# Changing a two-helix minibinder against a LysR regulator

The surface this binder covers is a largely helical, hydrophobic stretch of a LysR family transcriptional regulator from Aggregatibacter. Leucines and phenylalanines make up much of it, with charged and polar side chains among them. The binder, 63 residues long, lays two helices across this patch.

Target sequence: MSRMKNRFETLKIFCSLAETLQFKETANRLAVSPPVVTRTIAELEDYLGEPLFQRNTRQVRLTDFGEQFLPEAQALLAANAYLFLENNAKKMT

Starting binder: MEEEEENLAAILIIILDFIEWFMDWYKKAKAEGDKKLAKKIKKVIKRLIRRFEELKKKLKKLQ

This is the structural model for those sequences.
């Protein structure tokens, strides 16, 4: 089983897109290009073997799997952010 | 349902990937002598293992 590339950045992009439901807004918030968002989501979906978003020509929506995965992704990000802040706070004092 | 089984299996795979990542971080923190960080990482790992086992049970019930 291969490891996920850029696992935390990938989850950040996923969670942001799940919130905005707009590739351009997500790209703007994260200071990346829209193609980066598209590619990152496609790679995550390929890694998981399941689509996370349904895309028609005019609307982006979470799939049922995307809605199920979102709280797990949020929890994983929160765990890392917590540990990162604790480590940095000590270094600043 | 077969779709729900596939969904749970995919979630289990990614949780396991993150557990392994945090385990590597834990080993590094221990090697550097950062006992406080190592202890906090261990708590995160234990929570993820518990969640993994919960979802594994759920998957088993669908089979």
């Amino acid at each position: 089983m291969s490891r996920m590339k850029n696992r935390f950045e990938t989850l950040k992009i996923f969670c942001s897109l799940a919130e905005t439901l707009q590739f351009k807004e997500t790209a703007n918030r994260l200071a990346v290009s829209p193609p980066v968002v598209t590619r990152t989501i496609a790679e995550l979906e390929d890694y998981l073997g399941e689509p996370l978003f349904q895309r028609n020509t005019r609307q982006v929506r979470l799939t049922d799997f995307g809605e199920q995965f979102l709280p797990e992704a949020q929890a994983l990000l929160a765990a890392n952010a917590y540990l990162f802040l604790e480590n940095n706070a000590k270094k600043m004092t | 349902m077969e779709e729900e089984e596939e969904n749970l299996a995919a979630i289990l795979i990614i949780i396991l990937d993150f557990i392994e990542w945090f385990m590597d971080w834990y080993k590094k923190a221990k090697a550097e002598g950062d006992k406080k960080l190592a202890k906090k990482i261990k708590k995160v790992i234990k929570r993820l293992i518990r969640r993994f086992e919960e979802l594994k049970k759920k998957l088993k019930k669908l089979q």

All structures and outcomes here are computed predictions, and none has been checked in the lab. Each candidate is made from the reference, the best design so far, and compared with it. Changes always refer to the binder, and target residues are marked as such.

## L37R

What happens when a leucine in helix 2 becomes arginine?

Result: L37R is strongly favored by the calculation and becomes the reference. The leucine only grazes target L83 and N87, and the arginine has no lasting contact. Elsewhere, binder V44 gains target Y82, while binder F22 and W25 lose target N80 and L83, respectively. A polar side chain may suit this peripheral spot, but the contacts do not explain so large a gain.

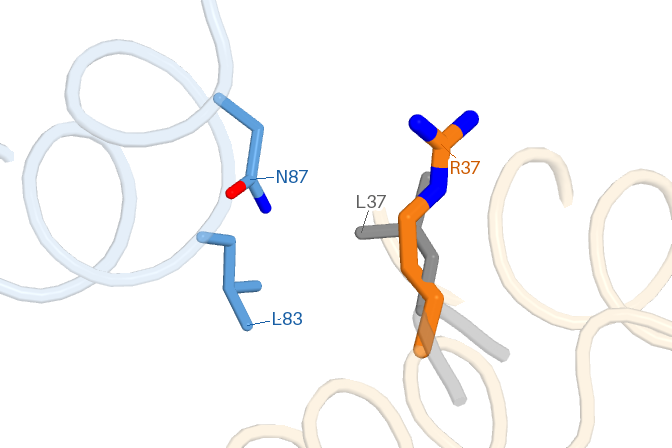
L37R near target L83 and N87, with the old side chain gray, the new one orange and target residues blue. Here and below, any dashes link polar atoms that lie close in one sampled model; the description keeps to bonds found in a majority of the models.

## E6D, N7Q, K40E, L48A

How do two conservative swaps, a charge reversal and a shortened leucine fare?

Result: This candidate scores far below the reference. In helix 2, binder L48 rests against target L76, a hydrophobic contact that alanine loses. Binder Q7 adds contact with target E50, D6 only brushes that residue, and position 40 trades packing for a hydrogen bond to target Y82. The missing leucine is a plausible cause, though it is not isolated here.

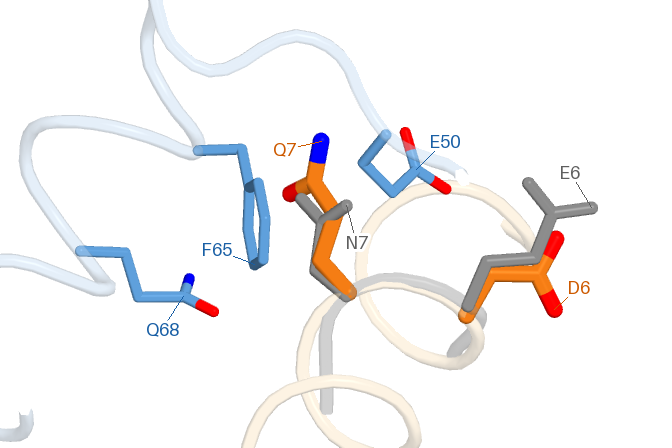
N7Q and E6D with target E50, F65 and Q68.

## E6R, L8E, A10L, R51F

What comes of redistributing charged and hydrophobic side chains?

Result: Predicted affinity is far lower, and the binder cannot be placed reliably. In the reference, binder A10 sits against target L48 and F65, and binder R51 forms a salt bridge with target E72. Leucine may crowd the first site, and phenylalanine cannot supply the charge for the second.

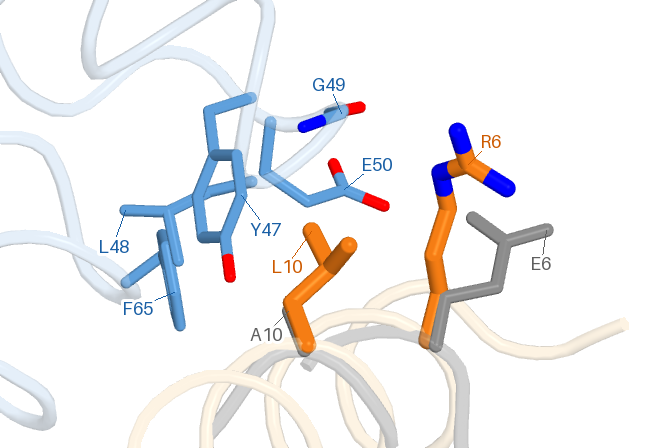
A10L and E6R laid onto the earlier design's pose, near target L48, E50 and F65.

## L8N, I14W, D17E, L55R

What if two interface residues grow while two peripheral leucines turn polar?

Result: The combination is strongly disfavored, and its pose is uncertain. Binder I14 nestles among target M4, Y47, L48 and F69, where tryptophan may be too bulky. Lengthening binder D17 could also disturb its salt bridge with target R7.

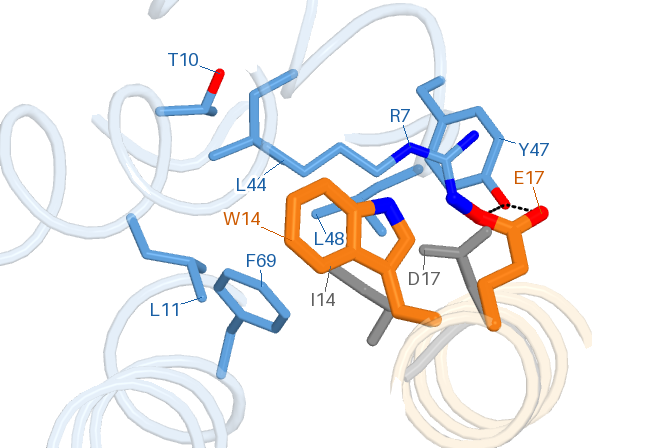
I14W and D17E with target R7, Y47, L48 and F69.

## L8F, I15E, F18H, W25F

How does helix 1 respond to a different set of rings and an added acid?

Result: Computed binding goes down sharply. Binder F18 lies against target R7, F8, L11 and L76; the more polar histidine picks up target M4 but loses F8, as does binder W21. Binder E15 also brings a negative charge close to target E72. Both poorer aromatic packing and repulsion may contribute.

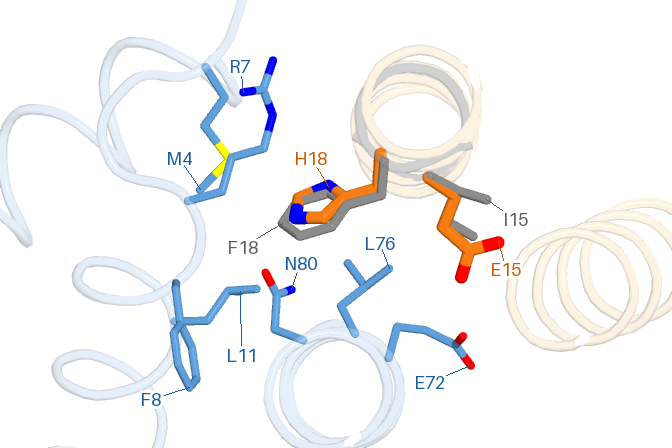
F18H and I15E with target R7, F8, L11, E72 and L76.

## I11Y

What does tyrosine do in place of this helix 1 isoleucine?

Result: I11Y is predicted to bind much worse, with no dependable placement on the target. The isoleucine fits between target F65, Q68 and E72. A long, rigid ring probably needs more room than that space offers.

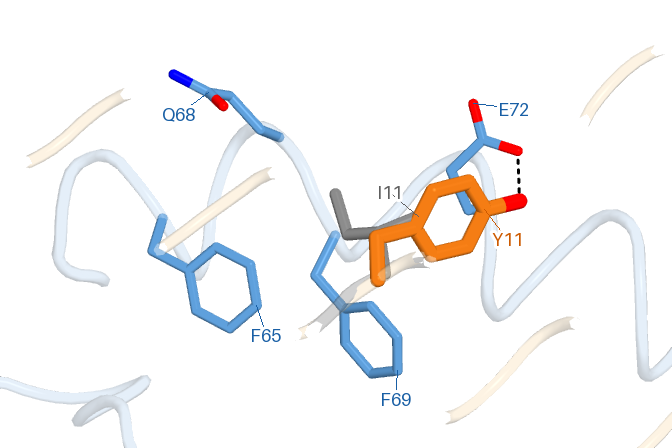
I11Y with target F65, Q68, F69 and E72.

## L48R

How does arginine compare with leucine in the middle of helix 2?

Result: L48R scores far below the reference. Firm contact with target L76 gives way to a glancing touch on A75 and L76, although binder W25 gains target L83. Like the earlier candidate containing alanine here, this suggests that the leucine-to-leucine packing matters.

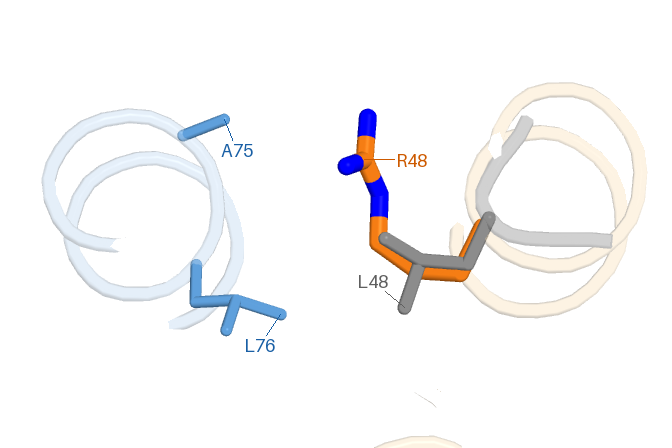
L48R with target A75 and L76.

## A10F

What follows when a methyl group in helix 1 gains an aromatic ring?

Result: A10F is heavily disfavored by the calculation, which finds no convincing pose. Alanine already reaches target L48 and F65. The helix likely runs too close to them to admit phenylalanine, however well its hydrophobicity matches.

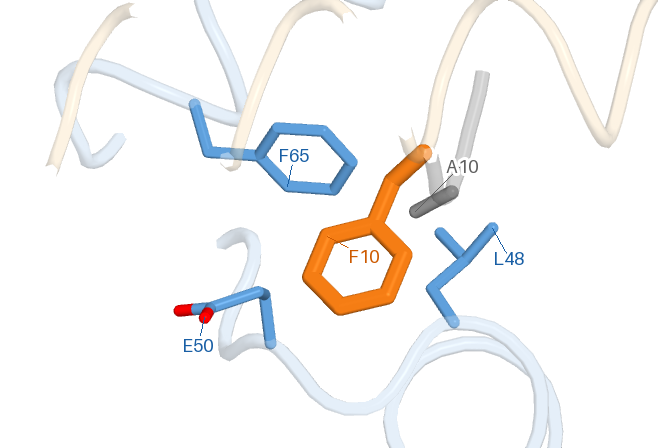
A10F with target L48, E50 and F65.

## I11N

What about a small polar side chain at position 11?

Result: With I11N, predicted affinity is much lower and the binding mode is unresolved. Asparagine would offer target F65 an amide where isoleucine offers hydrocarbon. Taken with I11Y, this points to a need for both compact shape and nonpolar character.

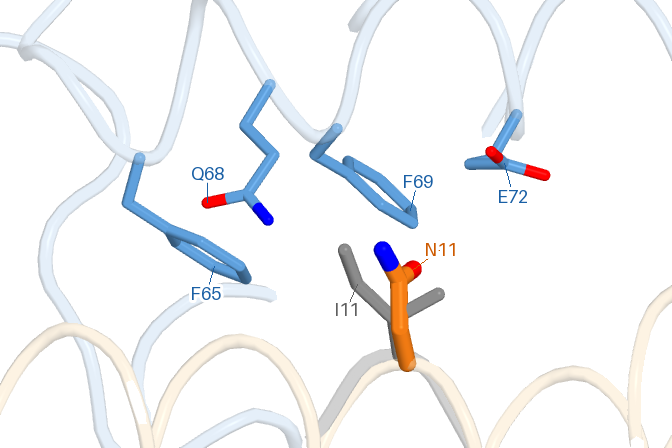
I11N laid onto the earlier design's pose, with target F65, Q68, F69 and E72.

## E6Y, F18R, E20N, W25E

What if two aromatics become charged and two acids become neutral?

Result: Computed binding drops steeply, and no trustworthy pose emerges. Charges replace binder F18, beside target F8, L11 and L76, and binder W25, against target F84 and K90. Binder E20 also loses the charge that pairs with target R3. Burying arginine at position 18 may be costly, but the effects cannot be separated.

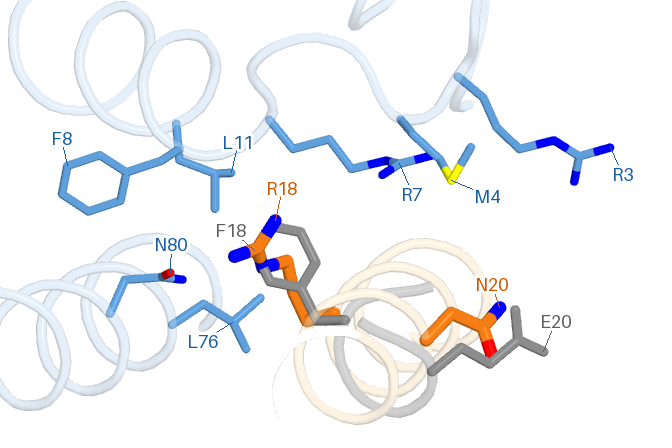
F18R and E20N with target R3, R7, F8, L11 and L76.

## I14V

How much does one carbon matter at position 14 in helix 1?

Result: I14V is predicted to bind far better and joins L37R in the reference. Valine keeps target M4 and F69 while giving up Y47 and L48, and binder R37 gains target F84. Since position 14 touches less than before, the benefit may come from relieving a tight fit.

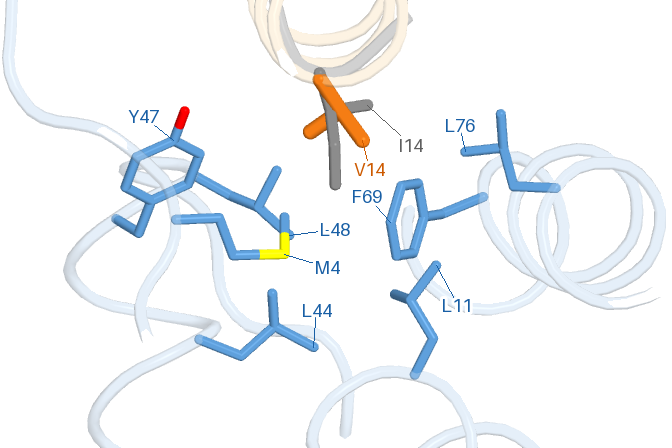
I14V with target M4, Y47, L48 and F69.

## E4K, I11G, V14L, F18E

What happens when several contact residues along helix 1 change together?

Result: The candidate scores far below the reference and has no settled pose. Glycine removes the side chain facing target F65, and glutamate puts a charge at the largely hydrophobic site of binder F18. Either could be damaging, as could enlarging V14 or replacing binder E4, which hydrogen-bonds to target Q68.

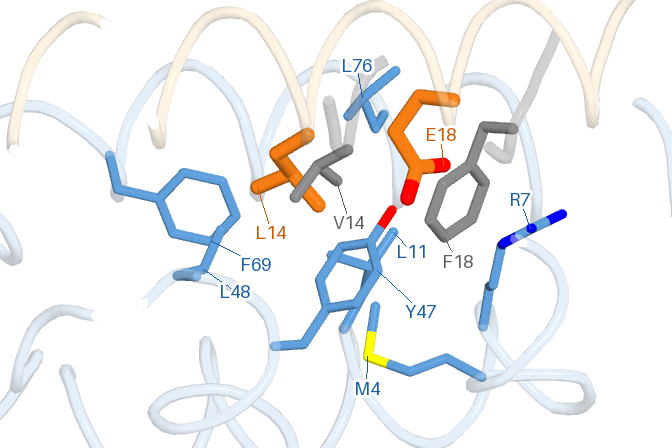
F18E and V14L with target M4, R7, L11, F69 and L76.

## W21Y

How does tyrosine compare with tryptophan at position 21 in helix 1?

Result: W21Y leaves predicted affinity about level, and the reference stands. The smaller ring keeps target F8 but loses R7, while binder I13 slips off target Y47. Either aromatic seems adequate beside target F8.

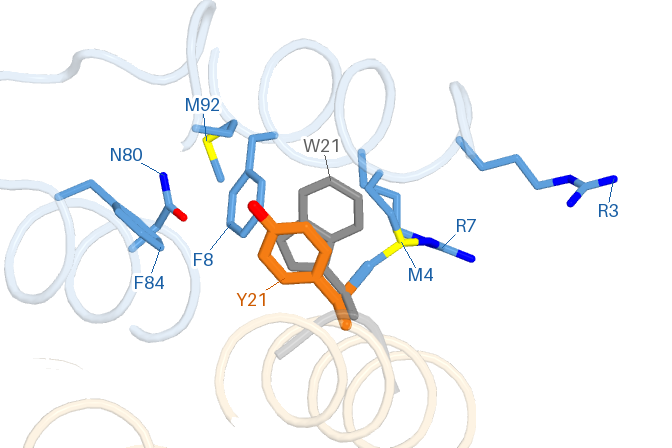
W21Y with target R7, F8, N80 and F84.

## E20N, R37E, V44A, L55K

What do three charge changes and a trimmed valine do?

Result: This set is predicted to bind much worse. Binder position 37 loses target F84, and position 44 loses target Y82 and L83. In helix 1, the hydrogen bond from E4 to target Q68 also disappears. Binder K55 gains a salt bridge with target E72, apparently too little to offset the losses.

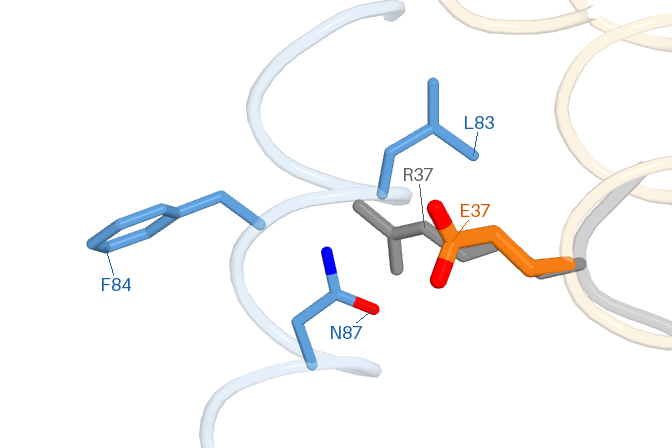
R37E with target L83, F84 and N87.

## I13K

What is the effect of lysine at position 13 in helix 1?

Result: I13K scores about the same as the reference and is not kept. Lysine preserves contact with target Y47 and adds a hydrogen bond to its backbone; binder V14 reaches that tyrosine too. The new bond may simply replace one made to water.

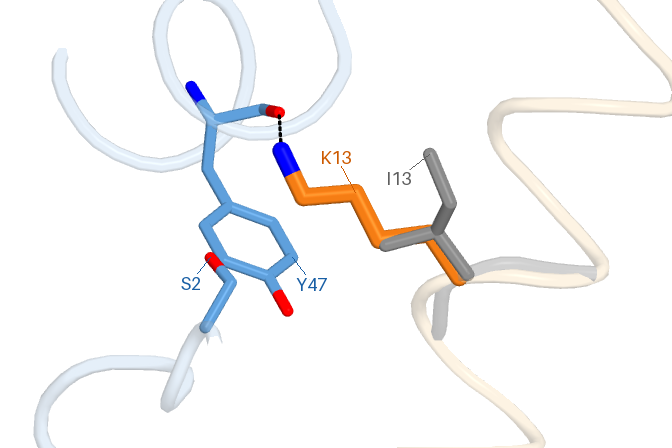
I13K with target S2 and Y47.

## K40R

What happens when one positive side chain replaces another in helix 2?

Result: K40R is strongly disfavored. Lysine lies against target Y82, whereas arginine shifts to target E86, near the like charge of target K90. Binder R37 also loses target F84. In this setting, lost packing and repulsion may outweigh the new contacts.

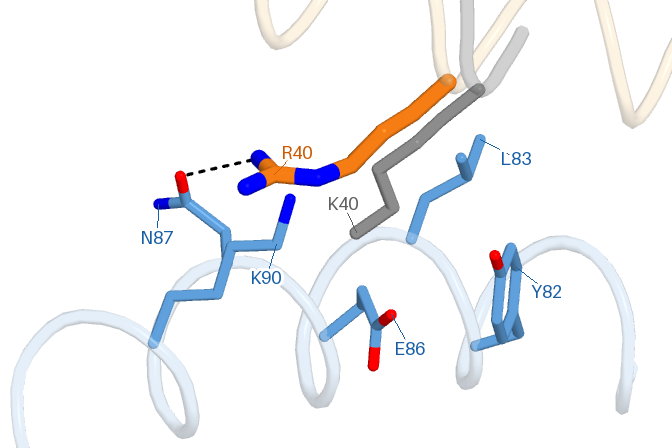
K40R with target Y82, E86 and K90.

## W21Y, K40R, I41A, V44I

How do two previously tried changes behave alongside I41A and V44I?

Result: Predicted affinity is higher, and all four changes enter the reference. Binder Y21 contacts target R7 and F8 and hydrogen-bonds to N80. Binder R40 now lies along target Y82, L83 and L85, with hydrogen bonds to the L85 backbone and to N87. Binder A41 largely withdraws from target L83, while I44 adds target A79 to valine's contacts.

Alone, W21Y is neutral and K40R strongly disfavored, so context appears to matter. Shifting bulk from position 41 to 44 may let arginine settle differently, but no single change can take the credit.

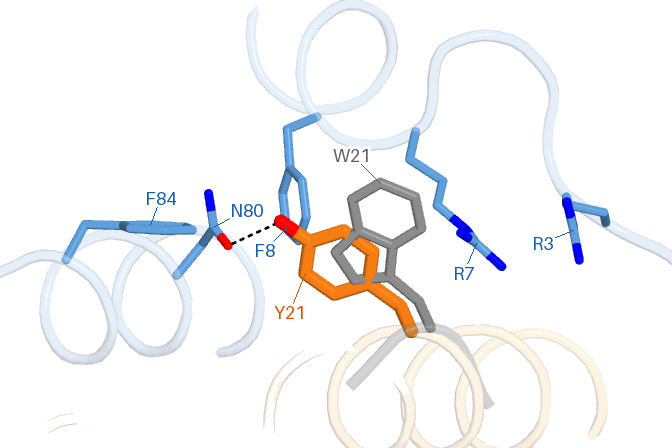
W21Y with target R7, F8 and N80.

## R37T

What does a short polar side chain do at position 37?

Result: Computed binding is essentially unchanged by R37T, so arginine stays. Threonine still touches target L83 but lacks arginine's hydrogen bond to that backbone and its contact with target F84. Those interactions seem to add little net benefit.

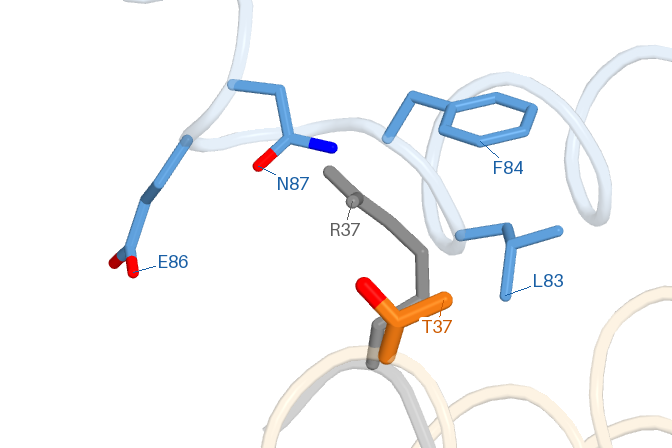
R37T with target L83, F84, E86 and N87.

## The design with I14V, W21Y, L37R, K40R, I41A and V44I

The best design carries these six changes and is predicted to bind far better than the start, with a confidently modelled interface.

Final binder: MEEEEENLAAILIVILDFIEYFMDWYKKAKAEGDKKRAKRAKKIIKRLIRRFEELKKKLKKLQ

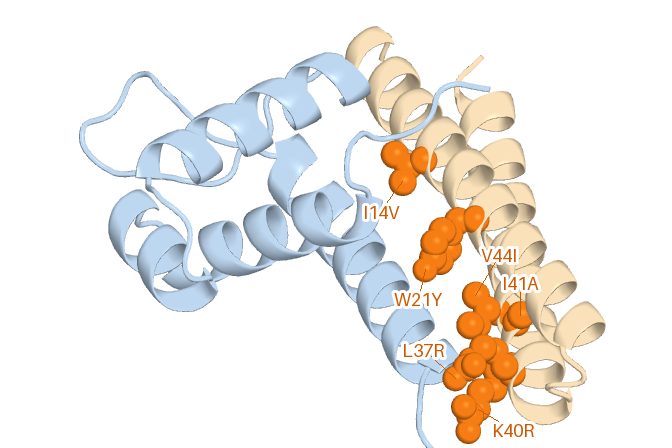
The final complex, with the target pale blue, the binder pale orange and side chains that differ from the start as orange spheres.

## What this target wants from a binder

Along helix 1, the predictions favor closely sized nonpolar side chains: alanine at 10 against target L48, isoleucine at 11 against target F65, and valine at 14 against target M4 and F69. Binder F18 and an aromatic at 21 cover the area around target F8, although F18 is only ever replaced alongside other changes. Binder F22 and W25 extend the packing to target L83.

On helix 2, they favor leucine at 48 against target L76, a polar residue such as arginine or threonine at 37, and R40 in the company of Y21, A41 and I44. Modelled salt bridges flank this core, joining binder D17, E20 and R51 to target R7, R3 and E72, respectively, though none is probed alone.

The calculations argue against large rings at 10 and 11, polar replacements at 11 and 48, and K40R on its own. They also caution against judging a change by its contacts alone: an added hydrogen bond can leave predicted affinity flat, while a smaller side chain can raise it greatly.